User: The target is a bacterial type II toxin-antitoxin system toxin of the RelE/ParE family: MTIRFIDEALEEFLDAISYYEEAGSGLGERFQNEVDRCVSSIAARPEIYRIRSGTHRRINLRMFPYYIPYVIKNEILWVLAVAHSSRRPSYWISRRKPVD

The starting binder is a nanobody, numbered sequentially along its chain: EVQLVESGGGLVQPGGSLRLSCTASGMTSRDNIMGWYRQAPGNQRELAATITSGGRTNYADSVKGRFTISRDKNTVYLQMNSLKPEDTAVYYCHLKLYLDTGRSEDYWGQGTQVTVSS

Folding the sequences together gives this model.
């Protein structure tokens, strides 16, 4: 399955990487690797994530206070945000419109 | 293909200033992190400063307050002030280019020597 980050999500991803690298050497790379692992696991098993409804349209990072809302459309996994856990879904929900 | 061209190194007295530049060509994506790493003889390569395509900066503690990173599109600059002998190293331009898949590619310059000596 093809993975795509919308522009806003990619900017959030880069900002978080930079933030964590400033907080501790190597933390930015660990953050990037965990995001990559999470998104790749969804893309590798689309039948599981497509069939399971509702609560599986976002994934929480295990080691960082972030979550990744996504949508699967036309065999593309769209990452809508790289969002800090304190941020409410309302700020990225409208991002589905351009993908749809 | 992506290529990085560095310039601006040289010999300077302690307390002096230098400005490094690096121009990236052949990039296929706007989303990237550019920066400078340095390697002194006998040491591992270490981060000096980075700047994202959106302008967010990051500095190593050892250079914070003395170095300023900035960029103009595909060219990154490192203004190095109040230079110390411990800043003597080969400085490498680094580009981490992000694809819209979330994957990244790393590119390195050939290095430019900075020598701070009395």
């Amino acid at each position: 399955m093809t993975i795509r980050f919308i522009d806003e999500a990619l900017e959030e991803f880069l900002d978080a990487i930079s933030y964590y690298e400033e907080a501790g050497s190597g933390l930015g790379e660990r953050f990037q690797n965990e995001v990559d692992r999470c998104v790749s696991s969804i893309a590798a098993r689309p039948e599981i994530y497509r069939i399971r409804s509702g609560t599986h349209r976002r994934i929480n990072l295990r080691m960082f206070p972030y979550y990744i809302p996504y949508v699967i459309k036309n065999e593309i996994l769209w990452v809508l945000a790289v969002a800090h856990s304190s941020r409410r879904p309302s700020y990225w929900i409208s991002r589905r419109k351009p993908v749809d | 293909e992506v290529q990085l061209v560095e310039s601006g190194g040289g010999l300077v007295q302690p307390g002096g200033s230098l400005r490094l530049s690096c121009t990236a060509s052949g990039m296929t994506s706007r989303d990237n992190i550019m920066g400078w790493y340095r390697q002194a003889p006998g040491n591992q390569r270490e981060l000096a400063a980075t700047i994202t395509s959106g302008g967010r900066t990051n500095y190593a503690d050892s250079v914070k307050g003395r170095f300023t990173i900035s960029r103009d599109k595909n060219t990154v600059y490192l203004q190095m002030n109040s230079l110390k002998p411990e800043d003597t190293a080969v400085y490498y331009c680094h580009l981490k280019l992000y694809l819209d898949t979330g994957r990244s590619e790393d590119y390195w310059g050939q290095g430019t020597q900075v020598t701070v000596s009395s």

Model: All structures and binding effects discussed here are computed predictions, not measurements.

User: Is the variant with Arg30 to Glu, Tyr98 to Arg and Gly102 to Leu predicted to be the better binder?

Model: No, predicted far worse, with no reliable docking position, so the starting design remains the current lead. Tyr98, in CDR3, lies against the target's Leu10, Leu14 and Ile17 and hydrogen-bonds to its Gln32. Arginine plausibly suits that greasy patch poorly, though any of the three substitutions could be responsible.

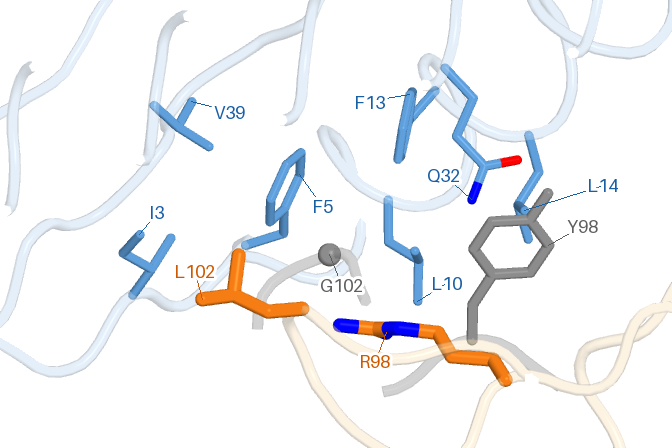
Tyr98 to Arg and Gly102 to Leu near the target's Phe13, Leu14 and Gln32, with old side chains gray, new ones orange and target residues blue. The close-ups each come from a single predicted structure, whose polar contacts are dashed; the text goes by what most predictions agree on, which may be fewer bonds.

User: How does binding shift, if at all, with Asn58 to Phe and Gly102 to Asn?

Model: It is predicted to shift sharply downward. Originally, Asn58 in CDR2 touches the target's Glu22, and Gly102 in CDR3 grazes its Phe5 and Phe13. The variant puts a nonpolar ring by the acid and a polar group by the aromatics, but without a dependable pose, either mismatch is conjecture.

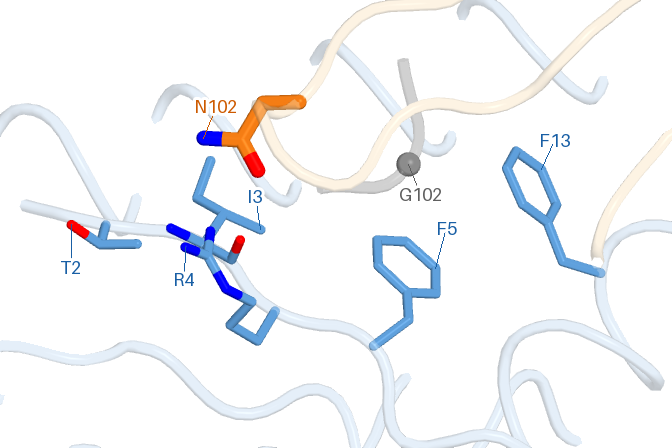
Gly102 to Asn near the target's Phe5 and Phe13, with the variant overlaid on the earlier pose.

User: Do Tyr59 to Met and Gly102 to Phe make this a weaker binder?

Model: No, a stronger one by prediction, and it becomes the current lead. The binder repositions, with Phe102 nestling against the target's Ile3, Phe5, Phe13, Val35, Asp36 and Val39 and making a backbone hydrogen bond to its Gln32. Met59 only brushes the target's Glu22. Filling a mostly hydrophobic pocket is a plausible explanation, though the substitutions arrive together.

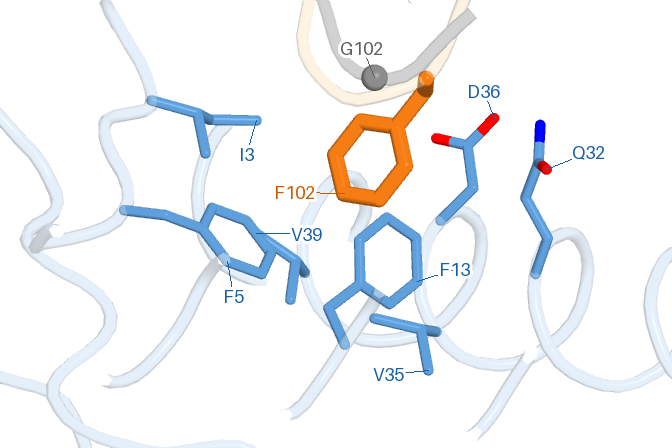
Gly102 to Phe among the target's Ile3, Phe5, Phe13 and Val39, with the old binder overlaid on the new pose.

User: Might Met59 to Tyr, Thr101 to Ser and Phe102 to Ser weaken binding?

Model: Yes, a much weaker binder is predicted, with no settled pose. In the current lead, Thr101 rests on the target's Phe5 and Phe13, beside Phe102. Two serines offer less nonpolar surface there, which may matter, but their effect cannot be separated from that of Tyr59.

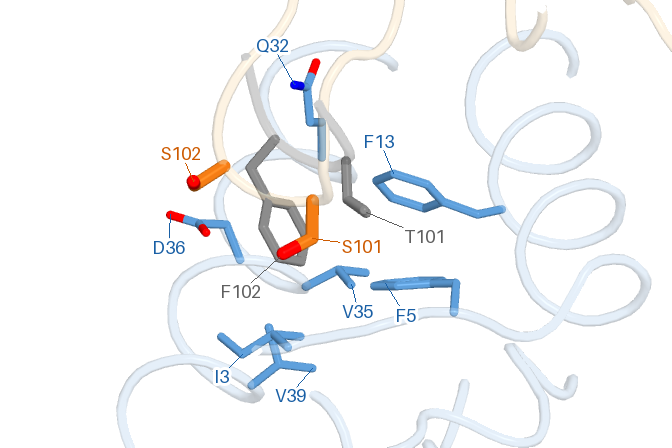
Phe102 to Ser and Thr101 to Ser near the target's Ile3, Phe5 and Phe13.

User: Does the Asp31 to Leu variant hold on more tightly?

Model: Seemingly not; its predicted grip loosens. This CDR1 position already touches the target's Leu10, and leucine also reaches its Leu14. However, the binder's Tyr98 loses its packing and hydrogen bond with the target's Gln32, so the local gain may come at CDR3's expense.

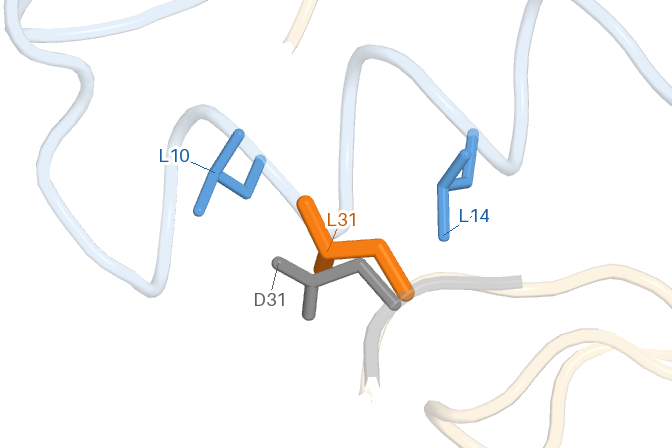
Asp31 to Leu beside the target's Leu10 and Leu14.

User: Estimate whether Ile33 to Phe, Thr50 to Arg and Ser104 to Trp together improve, impair or maintain binding.

Model: They likely impair it, according to the prediction. Trp104 spreads over the target's Phe13, Leu14, Ile17 and Gln32, but Phe33 loses isoleucine's contact with Ile17 there, and Arg50, like threonine, hardly meets the target's Ser18. The binder moves, pulling its Leu47 off the target's Glu21 and Glu22. The combined bulk may be too much.

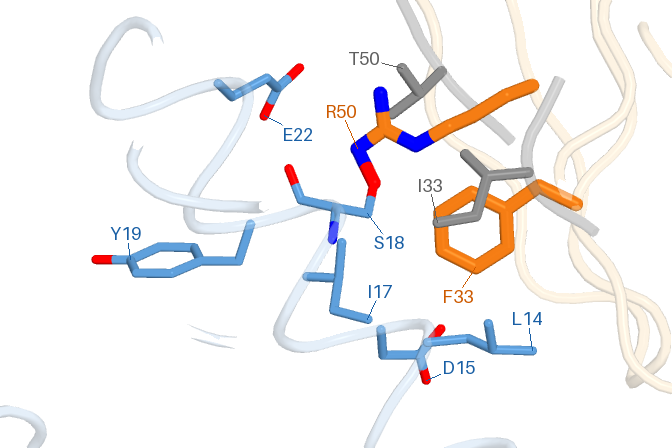
Ile33 to Phe and Thr50 to Arg facing the target's Leu14, Ile17 and Ser18.

User: Is the variant with Thr52 to Asn and Phe102 to Ile predicted to be better?

Model: No, predicted far worse, and it cannot be placed with confidence. It replaces both the threonine that leans on the target's Leu14 and the ring in the pocket. Branched isoleucine may fit differently from flat phenylalanine, but Asn52 could equally be at fault.

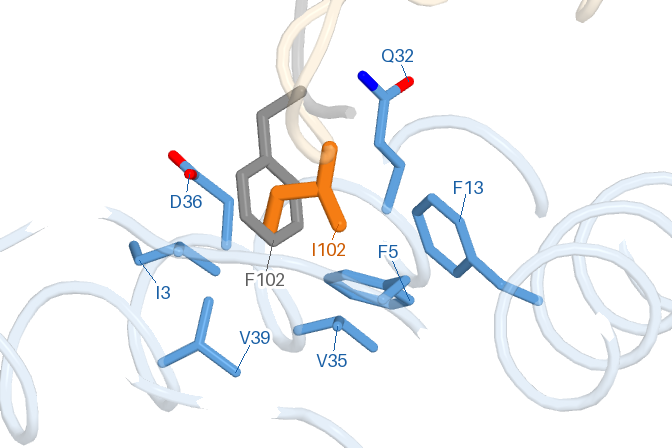
Phe102 to Ile near the target's Phe5, Phe13 and Val39.

User: Which way does binding move, if at all, with Tyr98 to Phe?

Model: It shifts upward in the prediction, making this the current lead. Removing the hydroxyl sacrifices a hydrogen bond to the target's Gln32, but the ring keeps touching that residue and Leu14, and adds the target's Ile17. The binder's Ser104 now bonds to that glutamine instead. Position 98 seems to matter more for nonpolar packing.

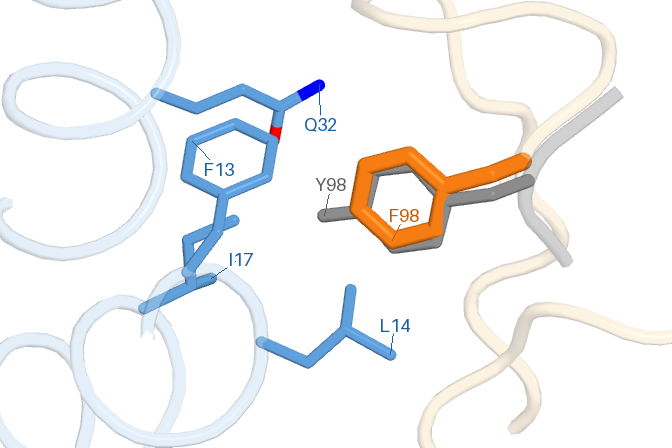
Tyr98 to Phe beside the target's Leu14, Ile17 and Gln32.

User: Does Thr101 to Ser make it a weaker binder?

Model: No, predicted binding is about unchanged, and the current lead stands. Serine still touches the target's Phe5 and adds a hydrogen bond to the backbone of its Ile3. Threonine's methyl group appears dispensable.

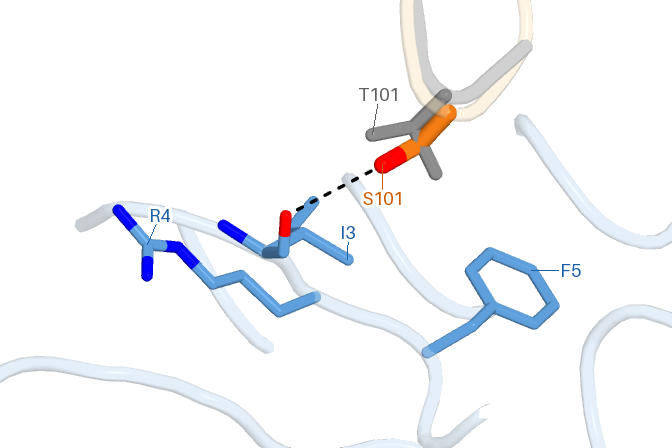
Thr101 to Ser beside the target's Ile3, Arg4 and Phe5.

User: I wonder whether Phe102 to Gly weakens binding.

Model: Yes, it is predicted weaker. Glycine only skims the target's Ile3, Asp36 and Val39, and the binder shifts, losing the contacts of its Leu47 and Thr52. This single substitution suggests that the ring helps anchor the current lead.

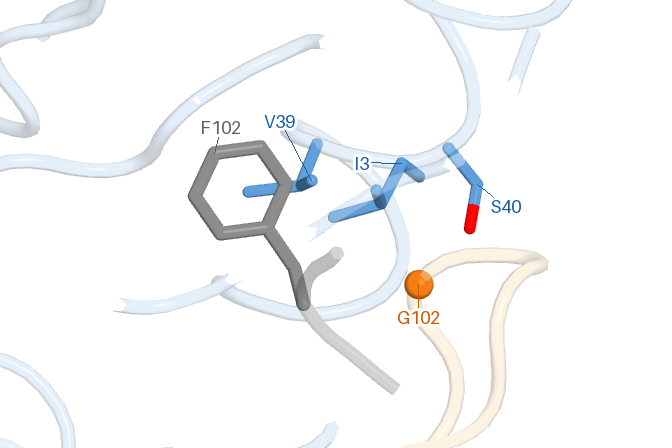
Phe102 to Gly near the target's Ile3, Val39 and Ser40, with the old binder overlaid on the new pose.

User: Does the variant with Thr50 to Glu and Phe102 to Tyr hold on more tightly?

Model: Seemingly not; its modelled grip loosens greatly. Glu50 hydrogen-bonds to the target's Ser18 and Tyr102 to its Asp36, but the pose changes and the binder's Thr52, Phe98 and Thr101 each lose a contact. Burying a hydroxyl or bringing an acid toward an acidic helix could cost more than the new bonds repay.

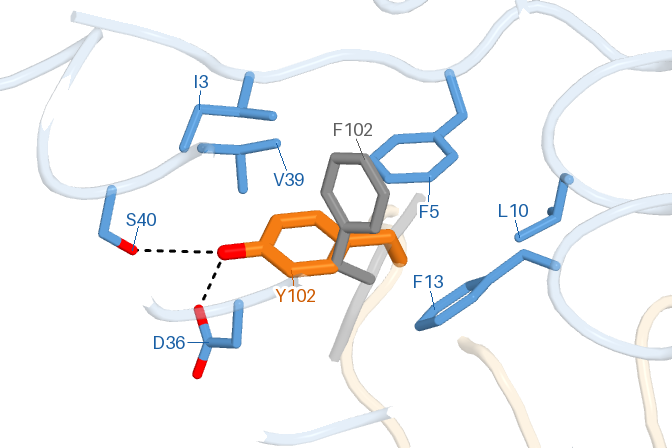
Phe102 to Tyr near the target's Phe13, Asp36 and Val39, with the old binder overlaid on the new pose.

User: Would Asn58 to Thr with Thr101 to Ser improve, impair or maintain binding?

Model: The pair is predicted to impair it. Asn58 hydrogen-bonds to the target's Asp15 and touches its Ser18 and Tyr19; threonine touches the target's Ser18 and Glu22 without that bond. Since Ser101 alone is neutral, losing the asparagine is the likelier cause.

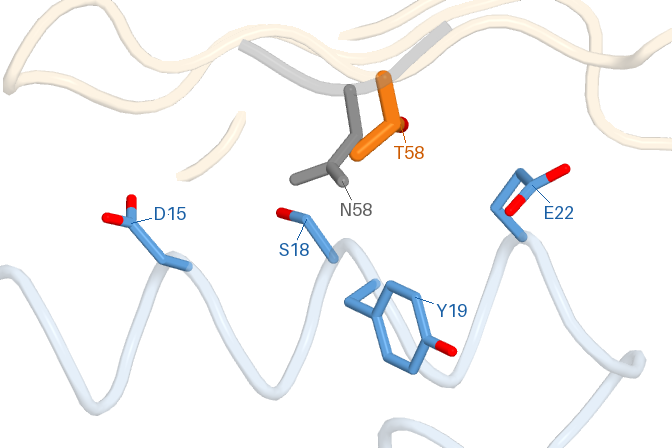
Asn58 to Thr near the target's Asp15, Ser18, Tyr19 and Glu22.

User: Is the Gly55 to Asp variant predicted to be the better binder?

Model: No, predicted comparable, so it is not kept. This CDR2 glycine scarcely reaches the target's Glu11, and aspartate makes no lasting contact, probably leaving its charge in solvent.

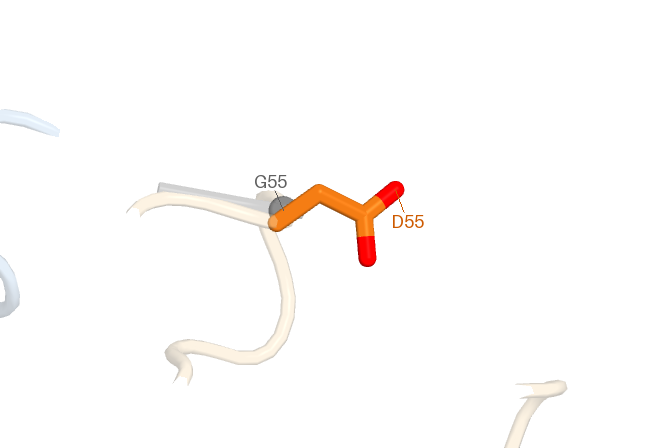
Gly55 to Asp, with no target residue near enough to draw.

User: How does binding shift with Asp31 to Asn, Met59 to Tyr and Thr101 to Ser?

Model: The prediction shifts downward. Positions 31, 59 and 101 still meet the target's Leu10, Glu22 and Phe5, respectively, much as before, so the contacts do not explain the decline.

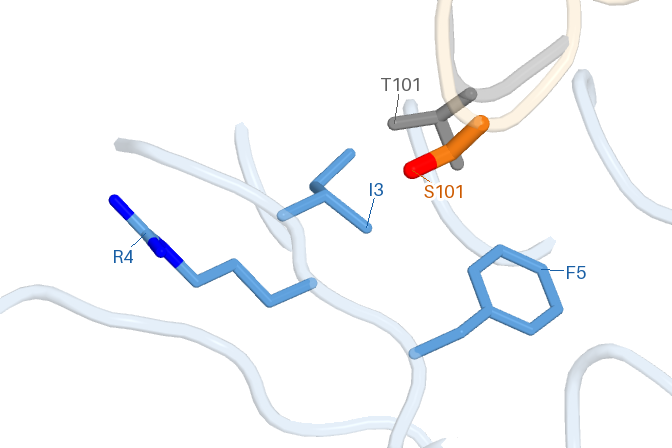
Thr101 to Ser near the target's Ile3, Arg4 and Phe5.

User: Does Arg103 to Glu make this a weaker binder?

Model: Yes, far weaker by prediction. In the current lead, this CDR3 arginine merely grazes the target's Gln32, and glutamate makes no persistent contact. However, Arg103 forms a salt bridge with the target's Asp36 in the starting design, so repulsion from that acid is a reasonable inference.

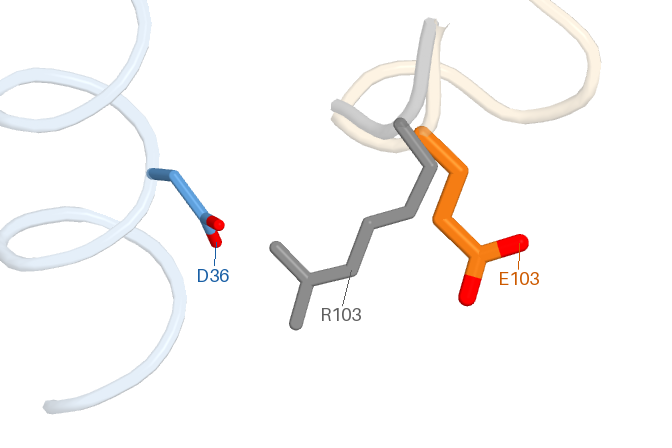
Arg103 to Glu near the target's Asp36.

User: Could you tell me whether Asp31 to Asn, Thr101 to Ser and Phe102 to Gly together weaken binding?

Model: Not weaker; predicted stronger, in fact, and this becomes the current lead. Asn31 stays on the target's Leu10, while Ser101 and Gly102 touch the target only lightly. The binder settles differently: its Arg30 forms a salt bridge with the target's Asp7, and its Arg56 and Asn58 gain contacts with the target's Ser18 and Glu22, respectively. Gly102 alone is unfavorable and Ser101 alone neutral, so the benefit seems to depend on context. Perhaps removing the charge at 31 eases the approach to that aspartate.

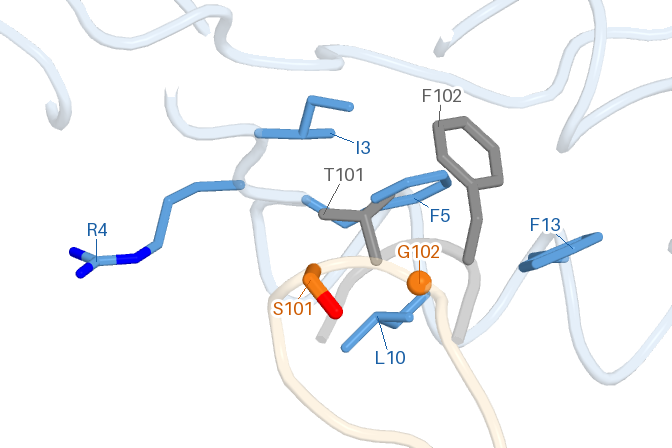
Phe102 to Gly and Thr101 to Ser near the target's Ile3, Phe5 and Phe13, with the old binder overlaid on the new pose.

User: Does the Phe98 to Trp variant hold on more tightly?

Model: Seemingly not; the computed grip loosens. Tryptophan keeps the target's Phe13, Leu14, Ile17 and Gln32 and adds its Leu10, but the binder's Ile33 loses the target's Ile17. The larger ring may crowd a patch that phenylalanine already fills.

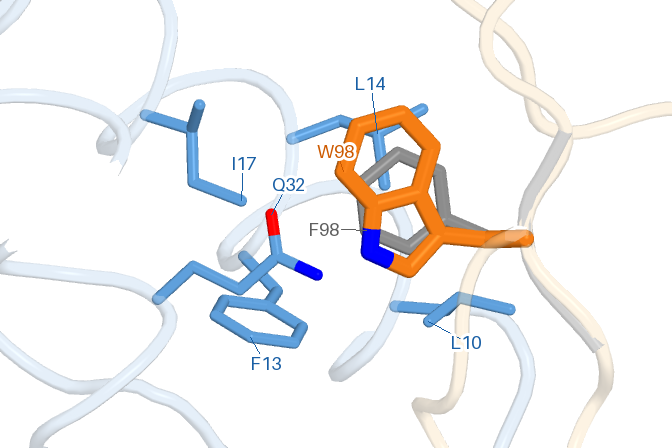
Phe98 to Trp among the target's Leu10, Phe13, Leu14, Ile17 and Gln32.

User: Estimate whether Ser104 to Thr improves, impairs or maintains binding.

Model: The prediction is that it impairs binding. The hydrogen bond to the target's Gln32 survives, but the binder's Phe98 loses contact with that glutamine, and its Ile33 with the target's Ile17. The extra methyl group may disturb nearby packing.

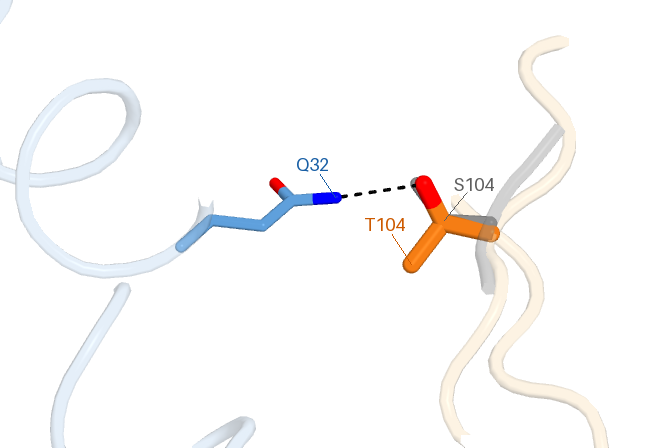
Ser104 to Thr beside the target's Gln32.

User: Is the variant with Asn32 to Lys and Ser101 to Asn predicted to be better?

Model: No, predicted comparable, and the current lead stays. Position 32 in CDR1 remains marginally in touch with the target's Leu14. Asn101 settles against the target's Ile3, while the binder's Arg30 loses its salt bridge, changes that may offset each other.

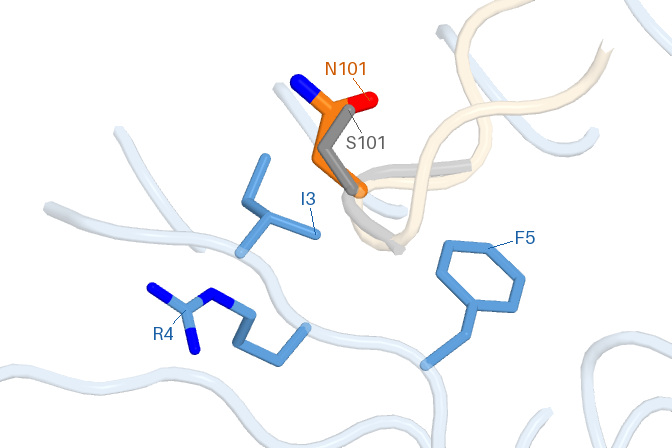
Ser101 to Asn beside the target's Ile3, Arg4 and Phe5.

User: Which design comes out best overall?

Model: The one carrying Asp31 to Asn, Tyr59 to Met, Tyr98 to Phe and Thr101 to Ser, with Gly102 restored. It is predicted to bind far better than the start, with a confidently modelled interface: EVQLVESGGGLVQPGGSLRLSCTASGMTSRNNIMGWYRQAPGNQRELAATITSGGRTNMADSVKGRFTISRDKNTVYLQMNSLKPEDTAVYYCHLKLFLDSGRSEDYWGQGTQVTVSS

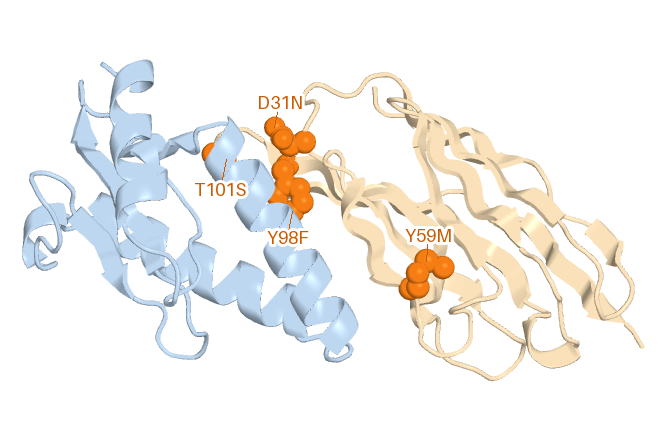
The whole final complex, with the target pale blue, the binder pale orange and side chains that differ from the start as orange spheres.

User: What does this target want from a binder?

Model: The predictions favor a snug nonpolar center, with the binder's Phe98 and Ile33 covering the target's helical Leu14 and Ile17. At 98, phenylalanine does better than tyrosine or tryptophan. Alongside, small Ser104 bonds to the target's Gln32, and neutral Asn31 rests on its Leu10.

Around that center, they favor complementary charges: the binder's Arg30, Arg56 and framework Lys64 pair with the target's Asp7, Asp15 and Glu22, respectively. The binder's Asp100 pairs with the target's Arg4 and bonds backbone to backbone with its Phe5, while Asn58 bonds to the backbone of the target's Ser18.

Position 102 depends on context, with phenylalanine preferred in one pose and glycine serving in the best design; other residues there appear only in poorly performing combinations. Positions 55 and 101 tolerate the changes tried. The predictions disfavor glutamate at 103, leucine at 31, extra bulk at 98 or 104, and new contacts gained by unsettling existing packing.